Target, a PemK-like, MazF-like toxin of a type II toxin-antitoxin system from Bacteroidia: MYTPGNILYFTPFYFPDGGKVKNKYFIVLATSPENTLIATLPTSKDHIPAQIEKSHGCIDLPDINFNCYYFEAQKPITDEGRGFPLETYIYGPQVALFDKCKFKNLYSVQEIDYEIVGKLLEPEFVAIINCIKNSRTVKRKIRRALGATFKG

Starting binder, a 125-residue nanobody (VHH): QVQLQESGGGLVQAGGSLRLSCAASGHTSRIFVMGWFRQAPGKEREFVGAIAASGGSTSYADSVKDRFTISRDNAKNTVYLEMNNLKPEDTAVYYCAASEDLLGFAVKPSFYNYWGQGTQVTVSS

This is the structural model for those sequences.
Amino acid sequence: MYTPGNILYFTPFYFPDGGKVKNKYFIVLATSPENTLIATLPTSKDHIPAQIEKSHGCIDLPDINFNCYYFEAQKPITDEGRGFPLETYIYGPQVALFDKCKFKNLYSVQEIDYEIVGKLLEPEFVAIINCIKNSRTVKRKIRRALGATFKG
Amino acid sequence: QVQLQESGGGLVQAGGSLRLSCAASGHTSRIFVMGWFRQAPGKEREFVGAIAASGGSTSYADSVKDRFTISRDNAKNTVYLEMNNLKPEDTAVYYCAASEDLLGFAVKPSFYNYWGQGTQVTVSS
Repeated sequence: MYTPGNILYFTPFYFPDGGKVKNKYFIVLATSPENTLIATLPTSKDHIPAQIEKSHGCIDLPDINFNCYYFEAQKPITDEGRGFPLETYIYGPQVALFDKCKFKNLYSVQEIDYEIVGKLLEPEFVAIINCIKNSRTVKRKIRRALGATFKG
Repeated sequence: QVQLQESGGGLVQAGGSLRLSCAASGHTSRIFVMGWFRQAPGKEREFVGAIAASGGSTSYADSVKDRFTISRDNAKNTVYLEMNNLKPEDTAVYYCAASEDLLGFAVKPSFYNYWGQGTQVTVSS
């Protein structure tokens, strides 16, 4: 379930604050020894500054506190040769920590509580990790955890 | 099951405009992408455009780029296709489609799980 690079789909996802349940998908970035899951929630919403030409990959603009990993629509990014159907974005501030034990308790049965819908190709995953772990827009605790896990 | 209902088709003069609607009902919570396709007589179903169910990202076929706009009303579970500067070659039956798949190619009809019945658009010269 929590293998780095896995794309997980939850139907439904239970928000930690007890909000309205929704279907959500996550990209697993890492698990830490402290029973922590680091993941990101991709979005279809474009917040890239209008003057920036979008190119698949990392867009990091530290001077304006902006970080994004941009996926071109329909570009193959998984080991089964699939991609996101539409332009998709991972924003640095939206990388999150989850309690791995709570996740396992809520989402314990594959194909009922969650689905593994794909796994990123290694070059794509490495590019995402480097984009996120090197950005000041990402919470310091998360940057440190990713740096310790993925040295380089 | 998801049901899709198109509306807004009709006859329009070249250079004119038309807005199609697609209302989704049923178990729509798993819908990730909604798309528009069209089919002229004797031709295969052609991709027109698609939108994320959240209303963010869109994609368009080159032949309609800058003339057609897809939008979504989240409150009504409705997707719109605004067609401007219509040409006789835009004449076709227009189909709304929906997909539950998170990964795949939105240009391919096989990506979509649900289809509407279609609405005729006729552009006269």

The site comprised a strand surface of the target, including Tyr9, Tyr25, Glu115 and Val117, and loops bearing Asn23, Ser44, Gln74 and Arg82 to Glu87. Numbering is sequential along each chain and follows no antibody scheme. All structures and binding outcomes were computational predictions, and none was measured. Each design was built on and compared with the best so far, the incumbent. Throughout, changed residues belong to the nanobody and the residues they contact to the target.

The first design carried G104L in CDR3, where glycine formed a backbone-to-backbone hydrogen bond with target Gly83. Computed binding went down sharply, and no reliable complex emerged. The close approach of the two backbones probably left little room for a side chain.

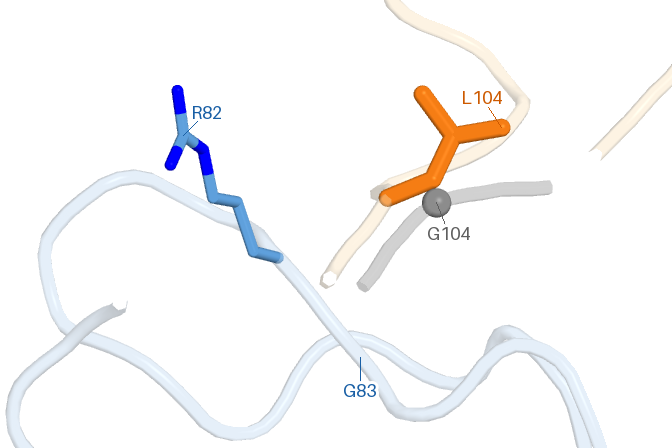
G104L near target Arg82 and Gly83, with the old residue gray, the new one orange and the target blue. Throughout, dashed lines are the polar contacts of just the one model drawn; only those that persist from model to model count as bonds in the text.

S59Q lengthened a CDR2 serine that only grazed Leu86. The design was predicted to bind better and became the incumbent. Glutamine lightly touched Ala73 and Pro85 to Glu87, perhaps through its greater reach. Binder Phe105 gained packing on Ala73 and Lys75, while several CDR1 contacts were lost, including the salt bridge from binder Arg30 to Glu115.

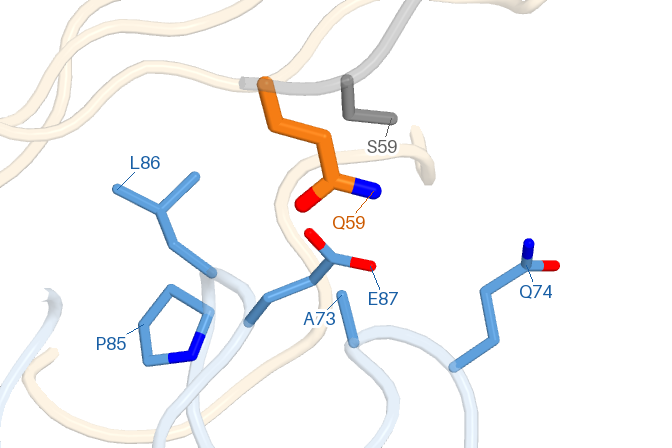
S59Q near target Ala73, Gln74 and Pro85 to Glu87.

The next design combined R30I, Q59S, F105Q and V107S. Arg30 now lacked a steady partner, Gln59 made its light contacts, Phe105 packed on Ala73 to Pro76, Arg82 and Gly83, and Val107 lay against Gln74. It scored far below the incumbent. Ser107 hydrogen-bonded to Gln74, but Gln105 packed on that residue alone. Lost aromatic packing and the reversal at 59 may both have contributed.

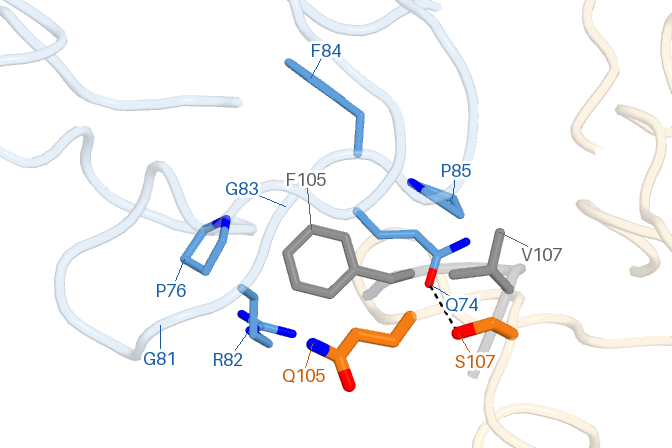
F105Q and V107S near target Gln74, Pro76 and Gly81 to Pro85.

A50Y placed a large ring at a CDR2 position that had barely reached Leu86. The predicted effect was strongly negative, with no dependable binding arrangement. Tyrosine may have been too bulky for the space beside that target loop.

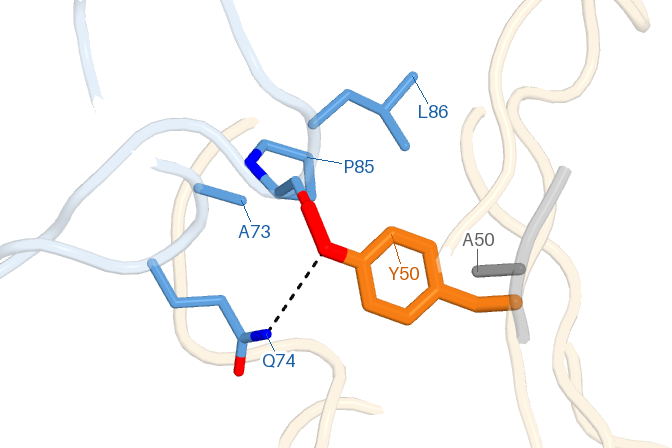
A50Y near target Ala73, Gln74, Pro85 and Leu86.

F105D, made alone, replaced the ring spanning the target's Gln74 and Arg82 loops. Predicted binding was reduced. Aspartate packed only on Gln74, and binder Ala106 lost a backbone hydrogen bond to Pro85. The return of the Arg30 salt bridge and of CDR2 bonds to Ser44 apparently did not compensate in this background.

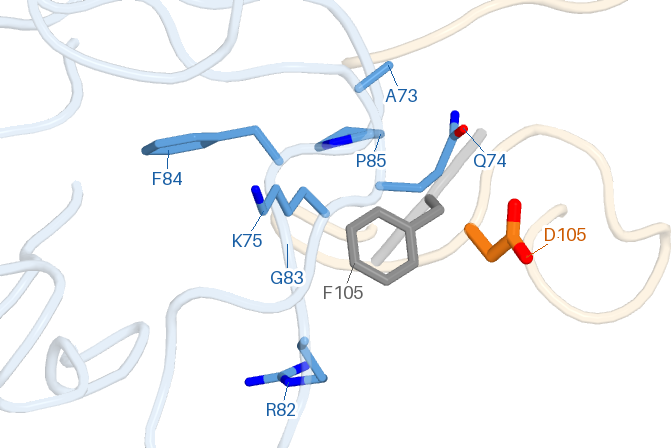
F105D near target Ala73 to Lys75 and Arg82 to Pro85.

F32I and A106I were tested together. Phe32 in CDR1 packed on Tyr9, Tyr25 and Pro85, while Ala106 packed on Pro85 and shared a backbone hydrogen bond with it. Computed binding fell steeply, and the nanobody could not be placed with confidence. Crowding at Pro85 by branched side chains was plausible, but neither change was isolated.

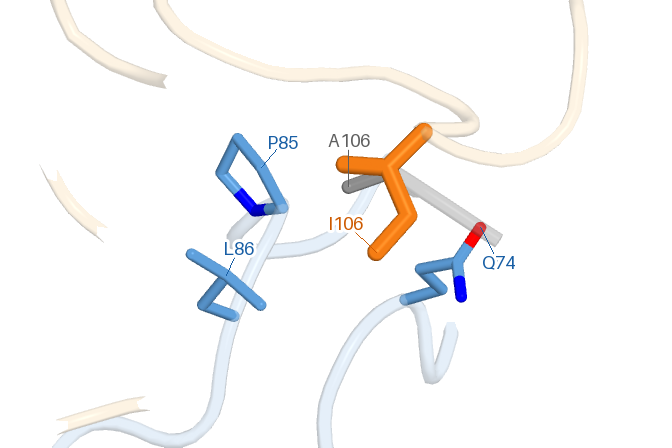
A106I near target Gln74, Pro85 and Leu86.

A52S altered a CDR2 alanine that skimmed Leu86, and F105T removed the broadly packed ring. Predicted binding was improved, and both changes were carried forward. Ser52 hydrogen-bonded to Ser44, as did binder Ser54, while Thr105 packed only on Gln74. The added polar contacts may have offset the smaller packing surface; the ring was evidently dispensable in this combination.

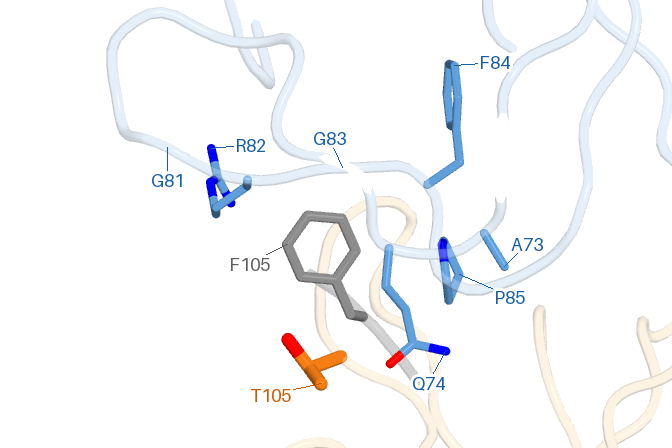
F105T near target Ala73, Gln74 and Gly81 to Pro85.

G56L added a side chain to a CDR2 glycine in slight contact with Ser44 and Lys45. The design was predicted to bind much worse. Leucine packed on Lys45, but the bonds from binder Ser52 to Ser44 and binder Ser29 to Asn23 disappeared. Despite some gains elsewhere, the loop may have needed glycine's small size or flexibility.

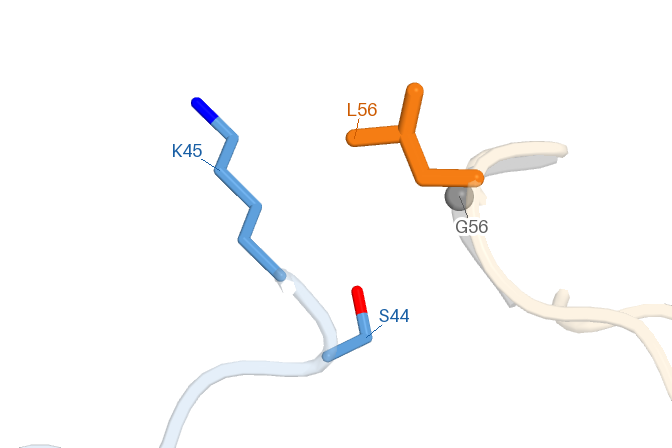
G56L near target Ser44 and Lys45, with the old binder laid onto the new pose.

Another design joined F32Y, S54E, G104L and T105H. Phe32 packed on Tyr25 and Pro85, Ser54 bonded to Ser44, Gly104 paired with Gly83, and Thr105 lay on Gln74. It scored well below the incumbent and gave no credible complex. G104L had done the same alone and could have sufficed here.

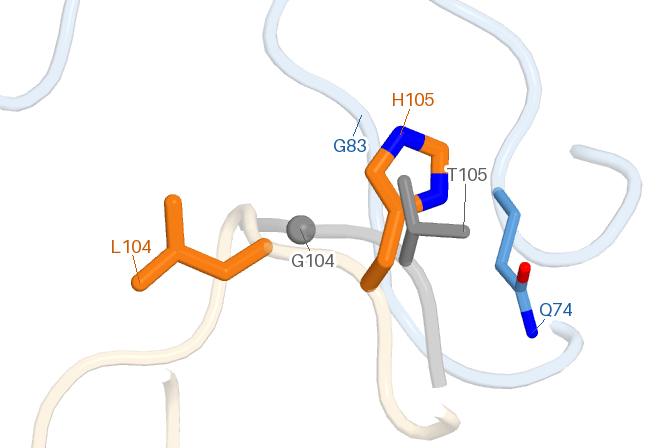
G104L and T105H near target Gln74 and Gly83.

V33I, L102V, L103Y and T105A reshaped several packing contacts. Val33 rested on Pro85 and Leu86, Leu102 on Tyr9 and Tyr25, Leu103 on Arg82, Phe84 and Val117, and Thr105 on Gln74. Predicted binding was greatly reduced, leaving the pose uncertain. These largely nonpolar contacts may have depended on side-chain shape, though no single change could be blamed.

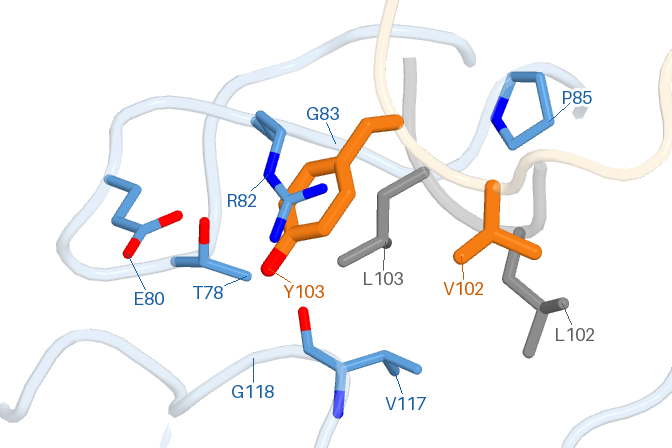
L103Y and L102V near target Arg82, Gly83, Pro85 and Val117, with the variant laid onto the earlier pose.

R30K, F32A, S52N and S54A spanned CDR1 and CDR2. Arg30 had a hydrogen bond to Thr11 and a salt bridge to Glu115, Phe32 packed on Tyr25 and Pro85, and both serines bonded to Ser44. Computed binding dropped markedly, without a trustworthy pose. The alanines removed a ring and a hydroxyl, probably weakening the hold of both loops.

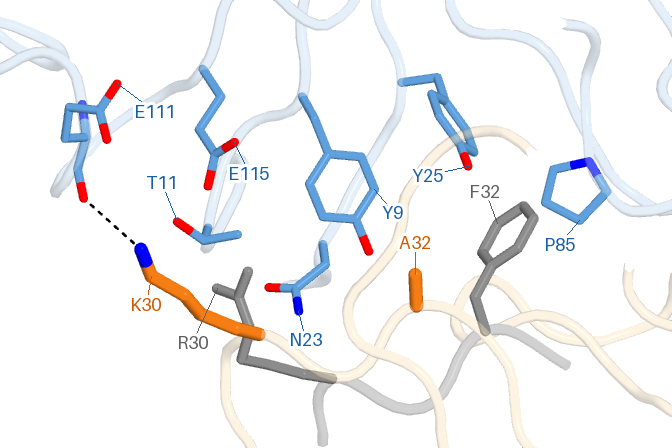
R30K and F32A near target Thr11, Tyr25, Pro85 and Glu115.

F32Y and A106F enlarged two residues that packed on Pro85, with Phe32 also touching Tyr25. The predicted effect was heavily negative, and no convincing complex formed. A ring at 106 may have clashed with Pro85, although the tyrosine could also have contributed.

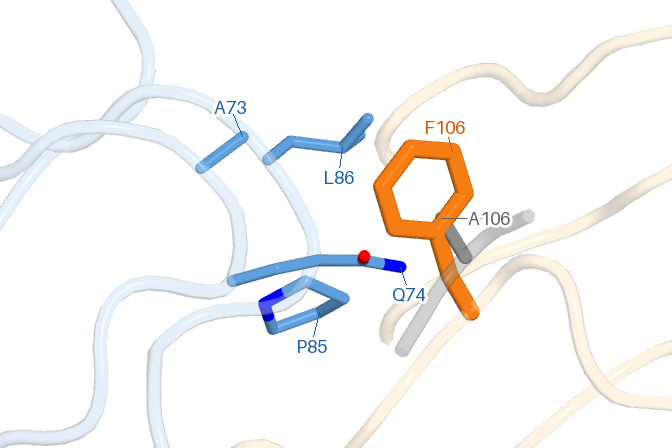
A106F near target Ala73, Gln74, Pro85 and Leu86.

L103Y and G104S altered the leucine lying on Arg82, Phe84 and Val117 and the glycine paired with Gly83. The design was predicted to bind far worse and had no reliable pose. Added bulk at either position could have disrupted the backbone pairing.

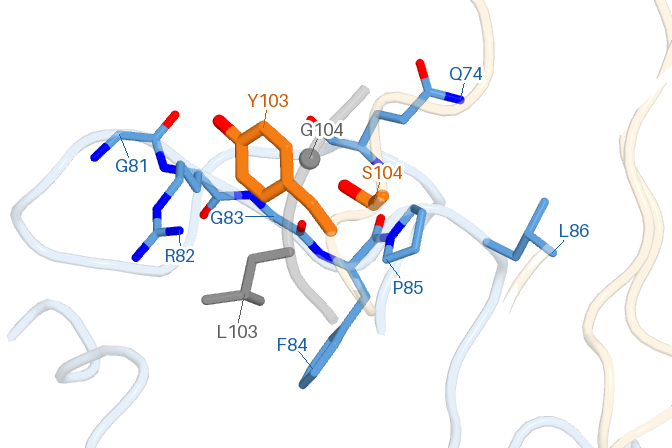
L103Y and G104S near target Gly81 to Leu86, with the variant laid onto the earlier pose.

G104L, A106K, V107Q and F111I all fell in CDR3. Gly104 bonded to Gly83, Ala106 and Phe111 packed on Pro85, and Val107 brushed Gln74. Computed binding went down steeply, and placement was again uncertain. Because G104L was present, little could be inferred about the other changes.

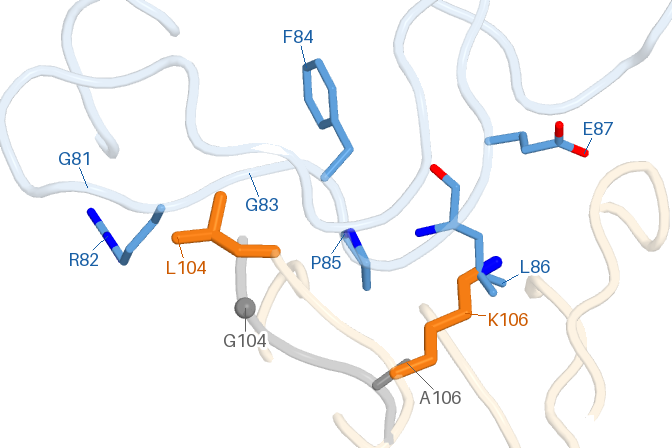
G104L and A106K near target Gly81 to Glu87, with the variant laid onto the earlier pose.

F32N, L102K, T105D and V107T introduced more polar side chains. Phe32 packed on Tyr25 and Pro85, Leu102 on Tyr9 and Tyr25, and Thr105 on Gln74, which Val107 only brushed. This design scored above the incumbent and replaced it. Asn32 hydrogen-bonded to Tyr25. Lys102 packed on Tyr9, Tyr25 and Val117, made a backbone hydrogen bond to Tyr25 and formed a salt bridge with Glu115. Contacts at 105 and 107 were similar to before, and the Ser52 bond was lost. Lysine plausibly suited the site by pairing a nonpolar stem with a charged tip, but its contribution was not isolated.

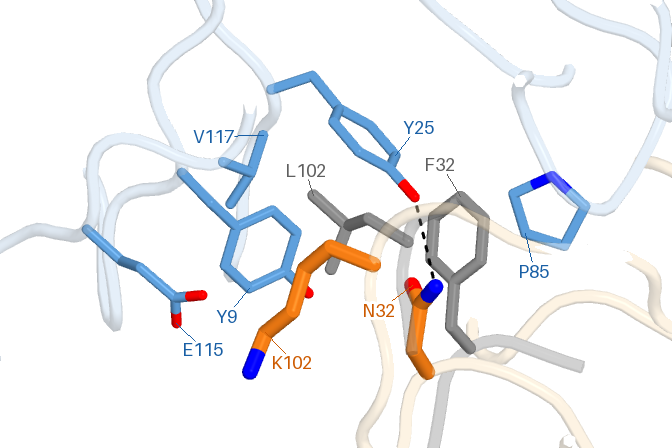
L102K and F32N near target Tyr9, Tyr25, Pro85, Glu115 and Val117.

S29D and S57Y replaced two serines. Ser29 had a backbone hydrogen bond to Asn23, while Ser57 packed on Ser44 and Leu86 and bonded to the Glu87 backbone. Predicted binding was much reduced. Tyr57 kept those contacts and added packing and a hydrogen bond with Glu87, but Asp29 scarcely reached Asn23 and binder Ser54 lost its bond to Ser44. The contacts did not fully explain so large a decline.

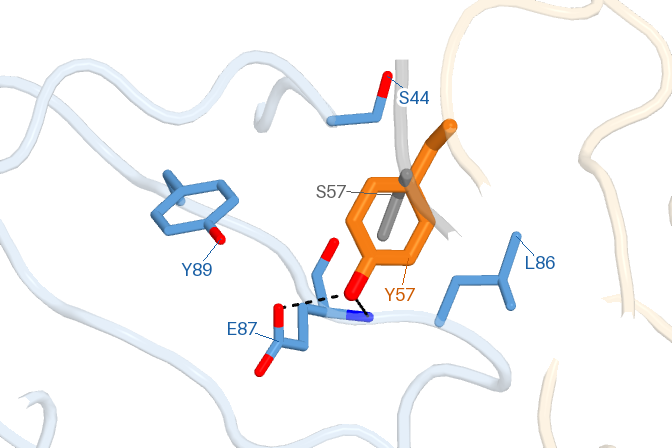
S57Y near target Ser44, Leu86, Glu87 and Tyr89.

N32R, Q59S, K102R and D105P were then combined. Asn32 bonded to Tyr25, Gln59 now bonded to Gln74, Lys102 lay across the strands to Glu115, and Asp105 packed on Gln74. The design scored far below the incumbent, with no dependable pose. Bulky arginines near Tyr25, a shorter residue at 59 and a proline constraining CDR3 were all possible causes.

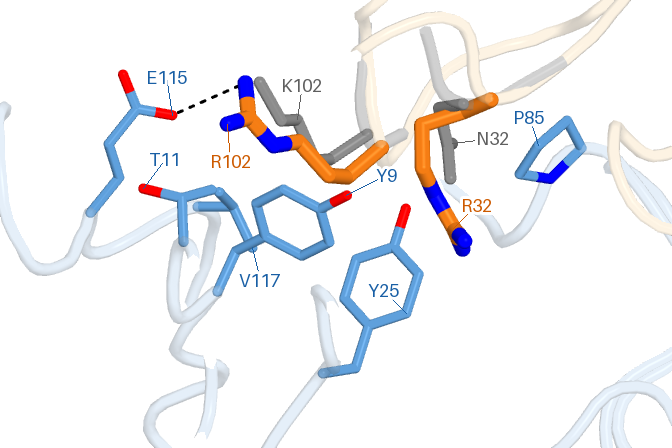
K102R and N32R near target Tyr9, Tyr25, Glu115 and Val117.

The best design overall carried F32N, A52S, S59Q, L102K, F105D and V107T. It had a confidently modelled interface and was predicted to bind far better than the starting nanobody.

Final sequence: QVQLQESGGGLVQAGGSLRLSCAASGHTSRINVMGWFRQAPGKEREFVGAISASGGSTQYADSVKDRFTISRDNAKNTVYLEMNNLKPEDTAVYYCAASEDKLGDATKPSFYNYWGQGTQVTVSS

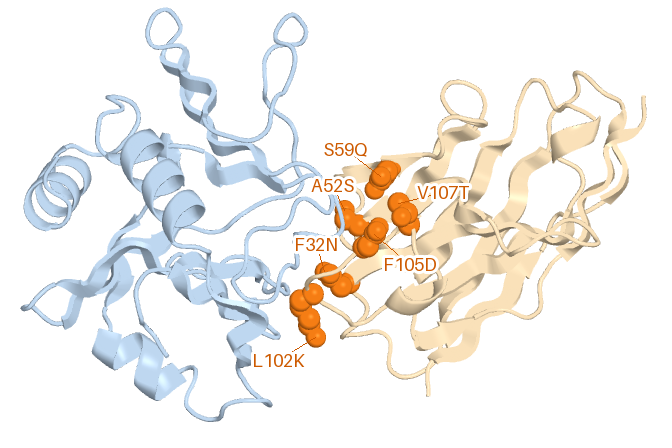
The final complex, with the target pale blue, the binder pale orange and side chains differing from the start as orange spheres.

Against this target, the predictions favored a CDR3 fitted closely to the Arg82 to Pro85 loop, with Gly104 pairing with the Gly83 backbone, Leu103 on Phe84 and Val117, and Ala106 and Phe111 on Pro85. Binder Val33 added nonpolar packing on Pro85 and Leu86. On the strands, the favored combination placed Lys102 across the tyrosines toward Glu115 and Asn32 at Tyr25. Elsewhere, the best design used serines at 29, 54 and 57 to hydrogen-bond with Asn23, Ser44 and Glu87, and glutamine at 59 to reach Gln74. Position 105 accepted threonine or aspartate alongside other changes, although aspartate alone scored below phenylalanine. The predictions argued most clearly against bulky residues at 50, 56 and 104, and less directly against enlarging 103 or 106, which were changed only in combinations.